A tryptophan near the end of the target's chain marked one side of the binding site, with a lysine-bearing loop and an N-terminal helix making up much of the rest. The target was a DUF2487 domain-containing protein from Bacillaceae, and its partner was a helical minibinder of 66 residues. Every structure and binding outcome described here was computed, and none was measured.

Target sequence: MQWKVEDVHMYVKAREYVDTLLIPMTPISYGGEQDELKSLAFQSEFLSVFLSELEKSFKGRVFLSPSYTYSTTSMMEEEIKRLNSWCERAIADGFQHVFLFTLDSKWKVKERELNGSLMWIPTGGVDSIHTQEGVHFVQSQIGQVTELITSYWKQ

Starting binder: MRRLLTKEELRELLRRYERGELTAEEAAEELYDGYEFFSEENRKVAEKGGPEQIKLFVKFAQAVLA

Predicted starting complex, target first:
């Protein structure tokens, strides 16, 4: 399930079985230099492609949320509170598992303060999803995260 | 090449499951190929997730196609 009009009618009918939420965490800034902005844009592009493909593996159980978008200059305590409010609402609406996806290490440092399960993905120096290296990186991460999600479901 | 089932064929498949004429595993195998919303990736996830994951995919299809 994705946040699309065509998916909503299926979600409403089968909401009881769609118990896993994927939240992409997208950083933004407009005031940085070119290399910084390219890095932030890559994080957004990677999460979009990666989670769309990952959702296909779990059709019928997983919902891909719209992005949680945050400024890179925001206070982390305020972002944690707001993100935790999203997680709490999702749990109240019947999601049993809420996974939070980021490439930003600032969130990993705060993992214990989050009400969702953090999936931190280091890039390893990859800076484009359109290269052979980028495609391989996406596919490798799909494989690894699929194993992790399946393991959480068994707990 | 997938052989997609019509909506009525899918509903009949799921009625057979409800009547106990098919196991969840048997119904799911037909769904991976015959239900456009599902795919080979669903089969792979179900293999890792086991009988409960297989049942959840079948239950999802029942709810949507009812």
């Amino acid at each position: 399930m994705q946040w699309k009009v065509e998916d909503v009618h299926m979600y409403v009918k089968a909401r009881e079985y769609v118990d896993t939420l994927l939240i992409p965490m997208t950083p933004i800034s407009y005031g940085g230099e070119q290399d910084e902005l390219k890095s932030l844009a890559f994080q957004s592009e990677f999460l979009s492609v990666f989670l769309s493909e990952l959702e296909k593996s779990f059709k019928g159980r997983v919902f891909l949320s719209p992005s949680y978008t945050y400024s890179t200059t925001s206070m982390m305590e305020e972002e944690i509170k707001r993100l935790n409010s999203w997680c709490e609402r999702a749990i109240a609406d019947g999601f049993q598992h809420v996974f939070l996806f980021t490439l930003d290490s600032k969130w990993k440092v705060k993992e214990r303060e989050l009400n969702g399960s953090l999936m931190w993905i280091p890039t390893g120096g990859v800076d484009s999803i359109h290269t052979q290296e980028g495609v391989h990186f996406v596919q490798s991460q799909i494989g690894q995260v699929t194993e992790l999600i399946t393991s959480y479901w068994k707990q | 090449m997938r052989r997609l089932l019509t909506k009525e064929e899918l509903r009949e498949l799921l009625r057979r499951y409800e009547r106990g004429e098919l196991t969840a595993e048997e119904a799911a195998e037909e769904l991976y190929d015959g239900y456009e919303f599902f795919s080979e990736e669903n089969r792979k996830v179900a293999e890792k997730g086991g009988p409960e994951q297989i049942k959840l995919f079948v239950k999802f299809a029942q709810a949507v196609l009812a």

In the starting model, the binder's third helix laid Val45 against that tryptophan, Trp153, and the target's Phe58. Its fourth helix set Phe60, Ala63 and Val64 along the target's N-terminal region, joined by Phe37 from a binder loop. A script chose the mutations, making each variant from the current lead, meaning the best design up to that point.

The first variant was A63M, in the binder's fourth helix, where the alanine sat against target Ala14 and Tyr17. With A63M in place, the binder was predicted to fall far short of the starting design. No reliable bound arrangement emerged. A methyl group fits where two helices approach closely, and the much longer methionine probably had no room.

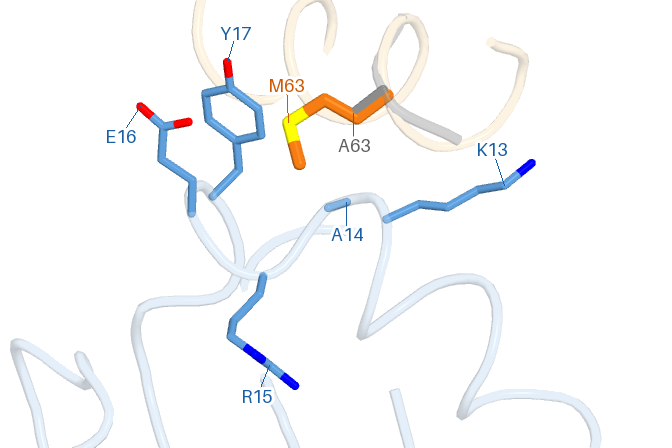
A63M overlaid on the earlier pose near target Ala14 and Tyr17, with the old side chain gray, the new one orange and target residues blue. Here and below, any dashes link polar atoms that lie close in one sampled model; the text follows the consensus of the predictions, so the two can differ.

K59I replaced the binder's Lys59, a turn earlier on the same helix, which lay against target Tyr17. Predicted affinity following K59I turned out much lower, and the binder could not be placed with confidence. Lysine's flexible hydrocarbon stem can drape over an aromatic ring while its charge stays in water, something a short, branched isoleucine may have been unable to imitate.

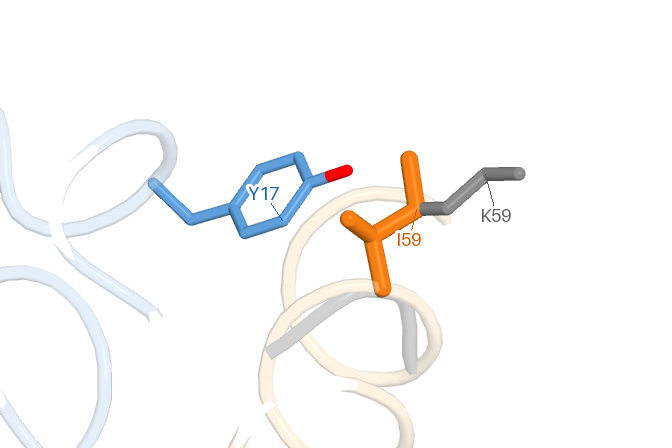
K59I overlaid on the earlier pose beside target Tyr17.

F38W+S39D+F60Y changed the binder's loop and fourth helix together. In the loop, Phe38 grazed target Lys59 and Gly60, and Ser39 grazed target Lys56. The helical Phe60 nestled among target Met1, Ala14, Val18 and Gly60. Modelled binding strength seemed far below that of the current lead, with no dependable pose. A bulkier ring, a new charge or a hydroxyl in a mostly nonpolar pocket could each have been responsible.

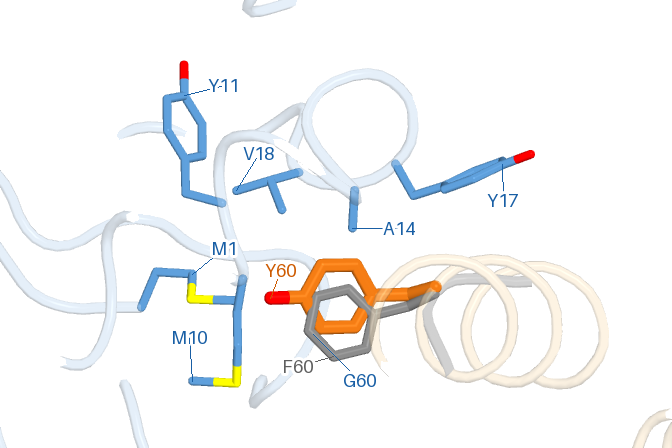
F60Y overlaid on the earlier pose among target Met1, Ala14, Val18 and Gly60.

F38L+E41L+V64S altered the same loop phenylalanine, along with binder Glu41, which rested on target Ser57, and Val64, which touched target Met10 and hydrogen-bonded through its backbone to target Lys13. Carrying these mutations, the binder was expected to bind much worse than the current lead. Its placement became uncertain. Losing the ring at 38 or the nonpolar valine at 64 may have hurt, but the effects could not be separated.

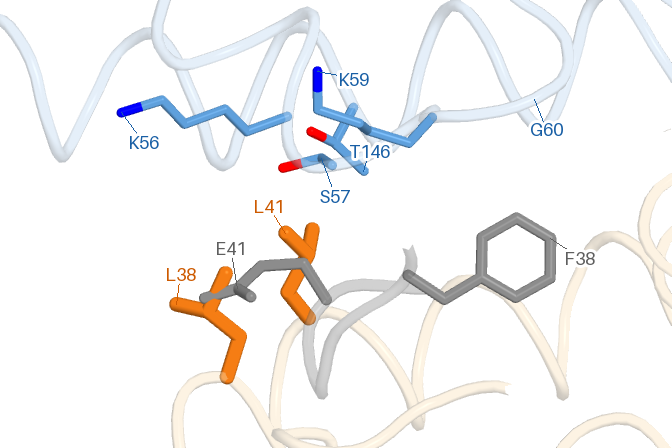
E41L and F38L overlaid on the earlier pose near target Lys56, Ser57, Lys59 and Gly60.

G49W put a large ring on the binder's third helix, where glycine had only skimmed target Thr150 and Lys154. In its presence, computed binding appeared essentially unaffected, so the starting design stayed on. Trp49 lay against target Phe58, Thr150 and Trp153 and hydrogen-bonded to Thr150, while binder residues 38, 41 and 42 gained contacts too. However, binder Gln53 lost its hydrogen bond to target Arg61 and its contact with Trp153, so gains and losses may have cancelled.

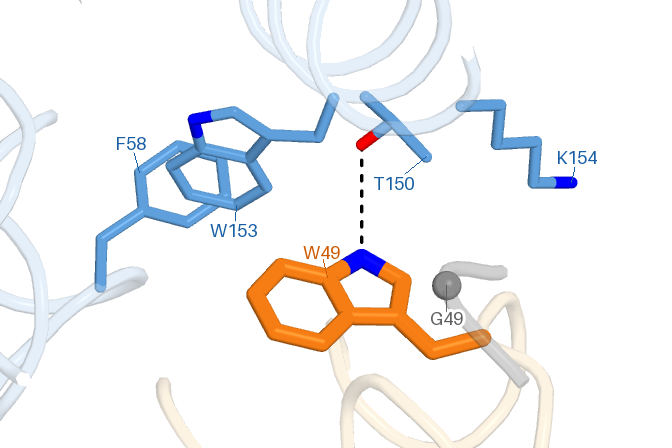
G49W beside target Phe58, Thr150, Trp153 and Lys154.

Y35F removed the hydroxyl from a binder loop tyrosine that brushed target Met10. With this mutation, the complex was predicted to form more readily, and the variant became the current lead. Phe35 had no lasting contact with the target, and binder Gln53 no longer rested on Trp153. The contacts did not explain the gain, though an effect on the loop's own shape was conceivable.

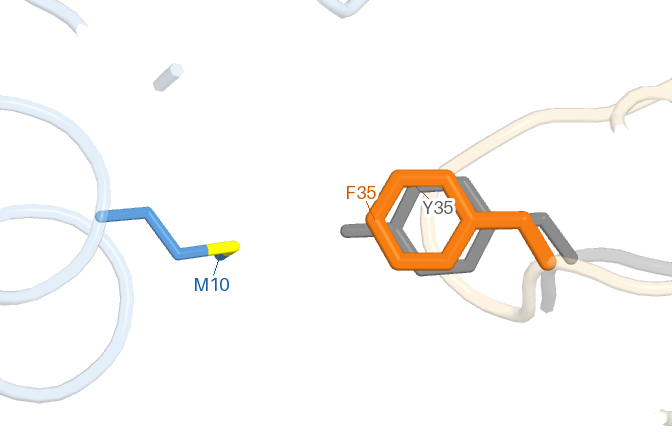
Y35F near target Met10.

S39E+K48Y+K59W was built on that lead. Binder Lys48, in the third helix, had formed a salt bridge with target Glu147 and a backbone hydrogen bond to target Lys154, while binder Ser39 and Lys59 met target Lys56 and Tyr17, respectively. With the trio in place, the binder appeared to trail the current lead badly in the prediction, and no convincing complex emerged. Tyrosine cannot make a salt bridge, which offered one plausible cause among several.

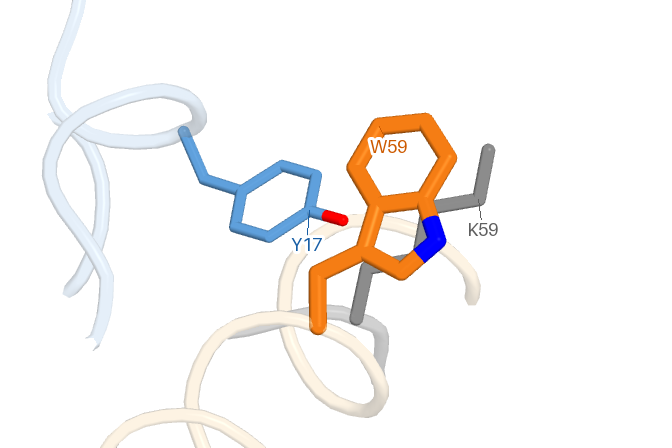
K59W overlaid on the earlier pose beside target Tyr17.

F37D+F60M+V64D changed the binder's Phe37, which lay against target Met1, Met10 and Lys59, together with Phe60 in its pocket and Val64 beside Met10. Computed affinity following these mutations came out far lower, without a trustworthy pose. Aspartate is costly to strip of water, so placing it on either side of a target methionine was a likely problem, although F60M may have contributed.

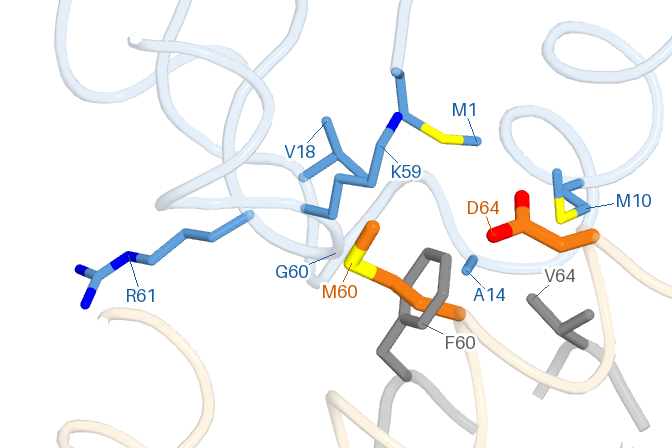
F60M and V64D overlaid on the earlier pose near target Met1, Met10, Ala14 and Val18.

A63D returned to the binder alanine facing target Ala14 and Tyr17. Predicted binding strength for this variant was far lower than for the current lead, and its position on the target was doubtful. Both a nonpolar and a charged replacement had now failed on their own. Crowding was the simplest shared explanation, perhaps made worse here by burying a charge.

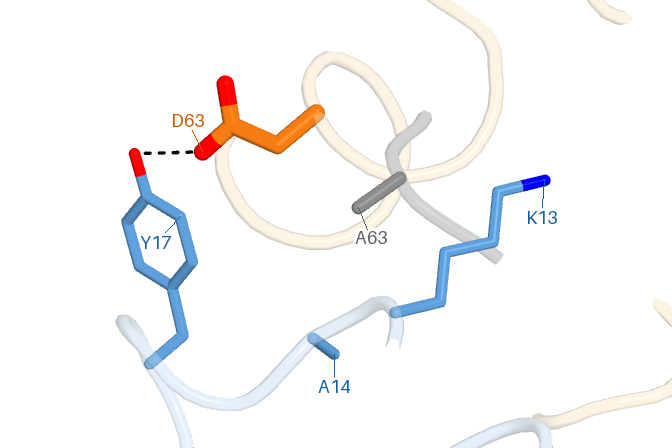
A63D near target Lys13, Ala14 and Tyr17.

L4I+E18K+E29S involved the binder's opening loop, first helix and second helix, at positions with no persistent target contact. Carrying all three, the binder was modelled as binding better, and it took over as the current lead with Y35F retained. The new residues also stayed off the target, though binder Phe38 now settled against target Lys59. A shift in the binder's fold or its more positive charge might have helped, but no single mutation could be credited.

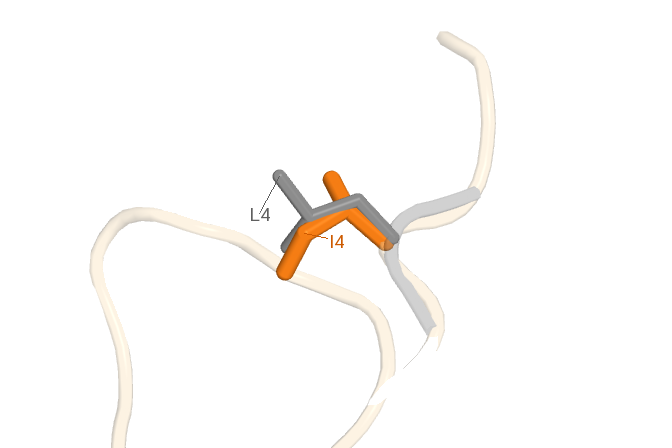
L4I, with no target residue close enough to be drawn.

E26Q neutralized a glutamate in the binder's second helix, also without a regular partner on the target. In the presence of E26Q, predicted binding looked about the same, and the mutation was not kept. Gln26 remained out of contact, while binder Gln53 regained its touch on target Trp153. That contact apparently counted for little here.

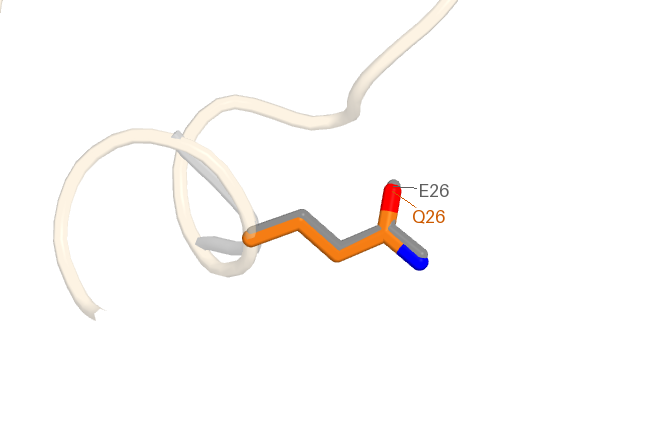
E26Q, with no target residue near enough to show.

F38Y+N42Y+F57Y introduced tyrosines around the target's Lys59. Binder Phe38 leaned on that lysine, Asn42 in the third helix hydrogen-bonded to its backbone, and Phe57 in the fourth lightly touched both it and target Arg61. After these mutations, the complex was expected to form far less readily, and its geometry was unresolved. Asparagine's compact amide suits an exposed backbone, and a tyrosine probably could not reproduce that bond, but any of the changes might have sufficed.

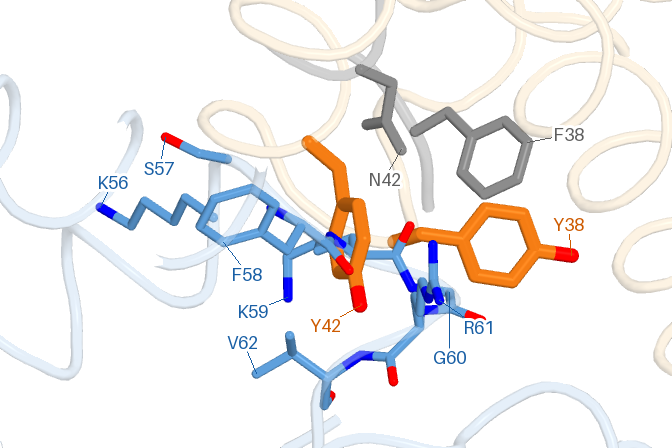
N42Y and F38Y overlaid on the earlier pose along target Lys56 through Val62.

F60V shrank the binder side chain that reached target Met1, Ala14, Val18 and Gly60. With F60V in place, the binder was predicted to underperform the current lead. Val60 kept Gly60 and picked up target Tyr17, but let go of Met1, Ala14 and Val18. Binder Phe37 gained target Gly60, while Phe38 slipped off target Lys59. Valine seemed to offer suitable chemistry with too little volume to span the pocket.

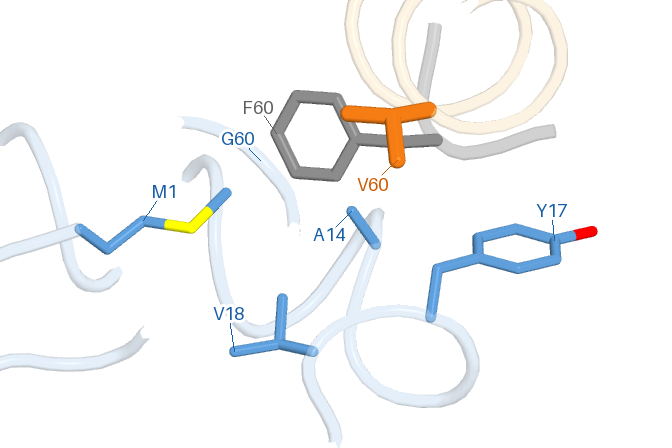
F60V among target Met1, Ala14, Tyr17, Val18 and Gly60.

F38I+F57P+A63L replaced the binder's phenylalanines at 38 and 57, both near target Lys59, and the alanine against target Ala14 and Tyr17. Modelled affinity following this combination turned out much lower, with no credible docking. Leucine at 63 fitted the earlier suspicion of crowding, though proline could also have disrupted the fourth helix and isoleucine removed a ring from the loop.

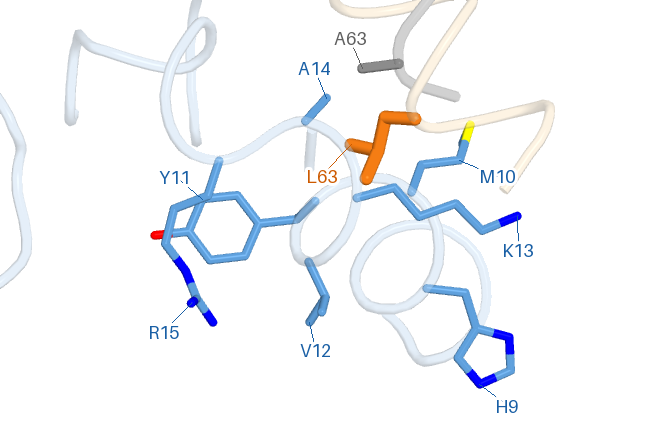
A63L overlaid on the earlier pose near target Met10, Lys13 and Ala14.

F38Y then appeared alone, adding just a hydroxyl to the binder ring that rested on target Lys59. Computed binding strength for the F38Y variant seemed far weaker than for the current lead. Without a well-defined pose the cause stayed uncertain, but the hydroxyl may have lacked space or a hydrogen-bonding partner. This mutation alone could therefore have accounted for the triple-tyrosine result.

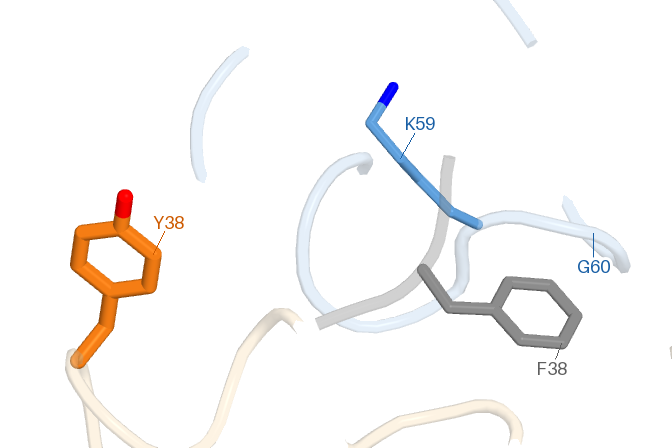
F38Y overlaid on the earlier pose beside target Lys59 and Gly60.

S39K+F60Y+V64I changed the binder serine near target Lys56, the phenylalanine in the Ala14 and Val18 pocket, and the valine on target Met10. Carrying this set, the binder was predicted to bind far worse, and no new contacts could be trusted. Both variants containing F60Y had fared poorly, consistent with a pocket that disfavored a hydroxyl. Both had also replaced Ser39, however, leaving the blame unsettled.

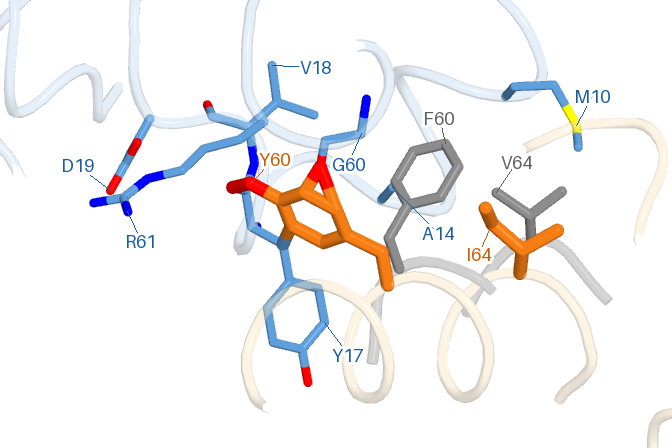
F60Y and V64I near target Met10, Ala14, Tyr17, Val18 and Gly60.

R2K+G49M+F57D changed binder Arg2, which had no stable target contact, Gly49, which skimmed target Thr150 and Lys154, and Phe57, on the fringe of target Lys59 and Arg61. In their presence, modelled binding appeared enhanced, and this variant became the current lead. Met49 lay across target Thr150 and Trp153, Asp57 only brushed target Lys59, and Lys2 stayed clear. Binder Ser39 gained a hydrogen bond to the backbone of target Lys56, and Asn42 pressed against target Lys59. Meanwhile, binder Lys48 lost its backbone bond to Lys154, and Leu56 left Arg61.

Flexible methionine may have covered the target's tryptophan without displacing the Gln53 hydrogen bond, which had been lost with G49W. Still, G49M was never tested alone.

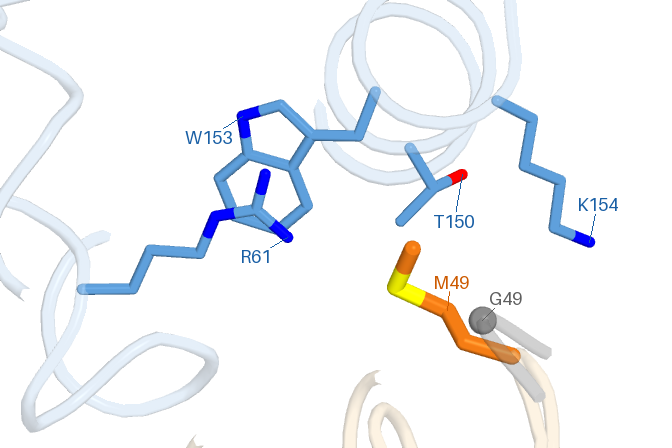
G49M beside target Arg61, Thr150, Trp153 and Lys154.

F37Q+S39E+Q53Y replaced binder Phe37, lying on target Met1, Met10 and Lys59, and two hydrogen-bonding residues: Ser39, paired with the target's Lys56 backbone, and Gln53, paired with its Arg61. With these mutations, the complex was predicted to form much less readily, and no clear binding mode remained. Lost nonpolar cover over the methionines and disrupted hydrogen bonds were both reasonable suspects.

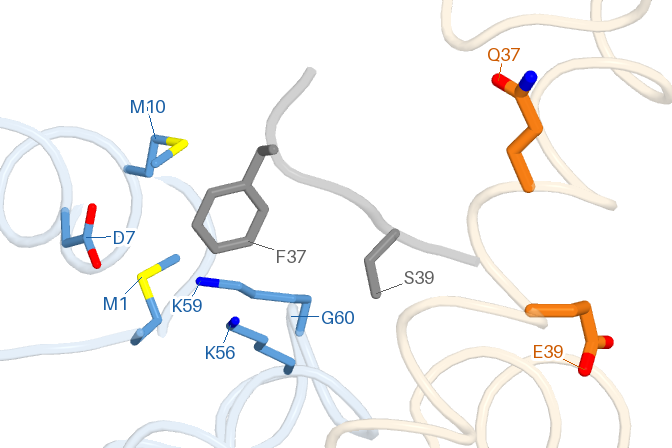
F37Q and S39E overlaid on the earlier pose near target Met1, Met10, Lys56 and Lys59.

The best design overall carried R2K+L4I+E18K+E29S+Y35F+G49M+F57D. It was predicted to bind far better than the starting binder, with a confidently modelled interface.

Final binder: MKRILTKEELRELLRRYKRGELTAEEAASELYDGFEFFSEENRKVAEKMGPEQIKLDVKFAQAVLA

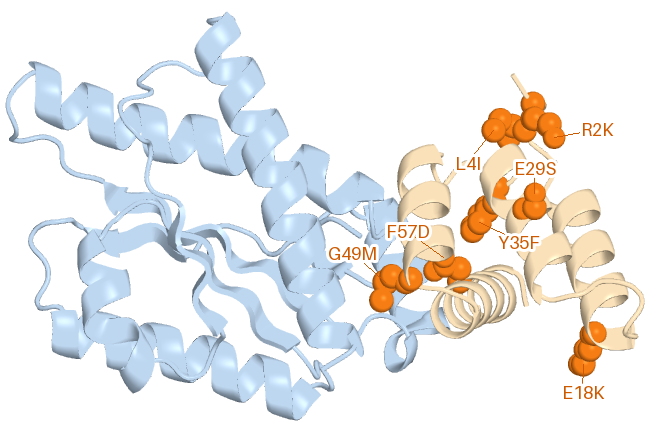
The final complex, with the target pale blue, the binder pale orange and side chains that differ from the start as orange spheres.

What the predictions favored at the target's N-terminal region was a closely fitted nonpolar surface: binder Phe37 and Val64 over target Met10, a full phenylalanine ring at 60 reaching Met1, Ala14 and Val18, and a small alanine at 63 against Ala14 and Tyr17. Beside Tyr17, they preferred lysine to isoleucine at binder position 59. Along the target's stretch from Lys56 to Arg61, the favored design kept Phe38 on target Lys59 and Glu41 on Ser57, with Ser39 and Asn42 bonding to the backbone and Gln53 to Arg61. On the tryptophan side, it placed Val45 on target Phe58, a flexible nonpolar Met49 over Thr150 and Trp153, and a positive Lys48 opposite Glu147.

The clearest things to avoid, each seen in a single mutation of the binder, were a larger residue at 63, valine at 60, isoleucine at 59 and a hydroxyl on the ring at 38. Support for the other interface choices came from modelled contacts or combined mutations and was less certain. Overall, the predictions favored preserving the closely fitted core and making changes at its edges or away from the interface.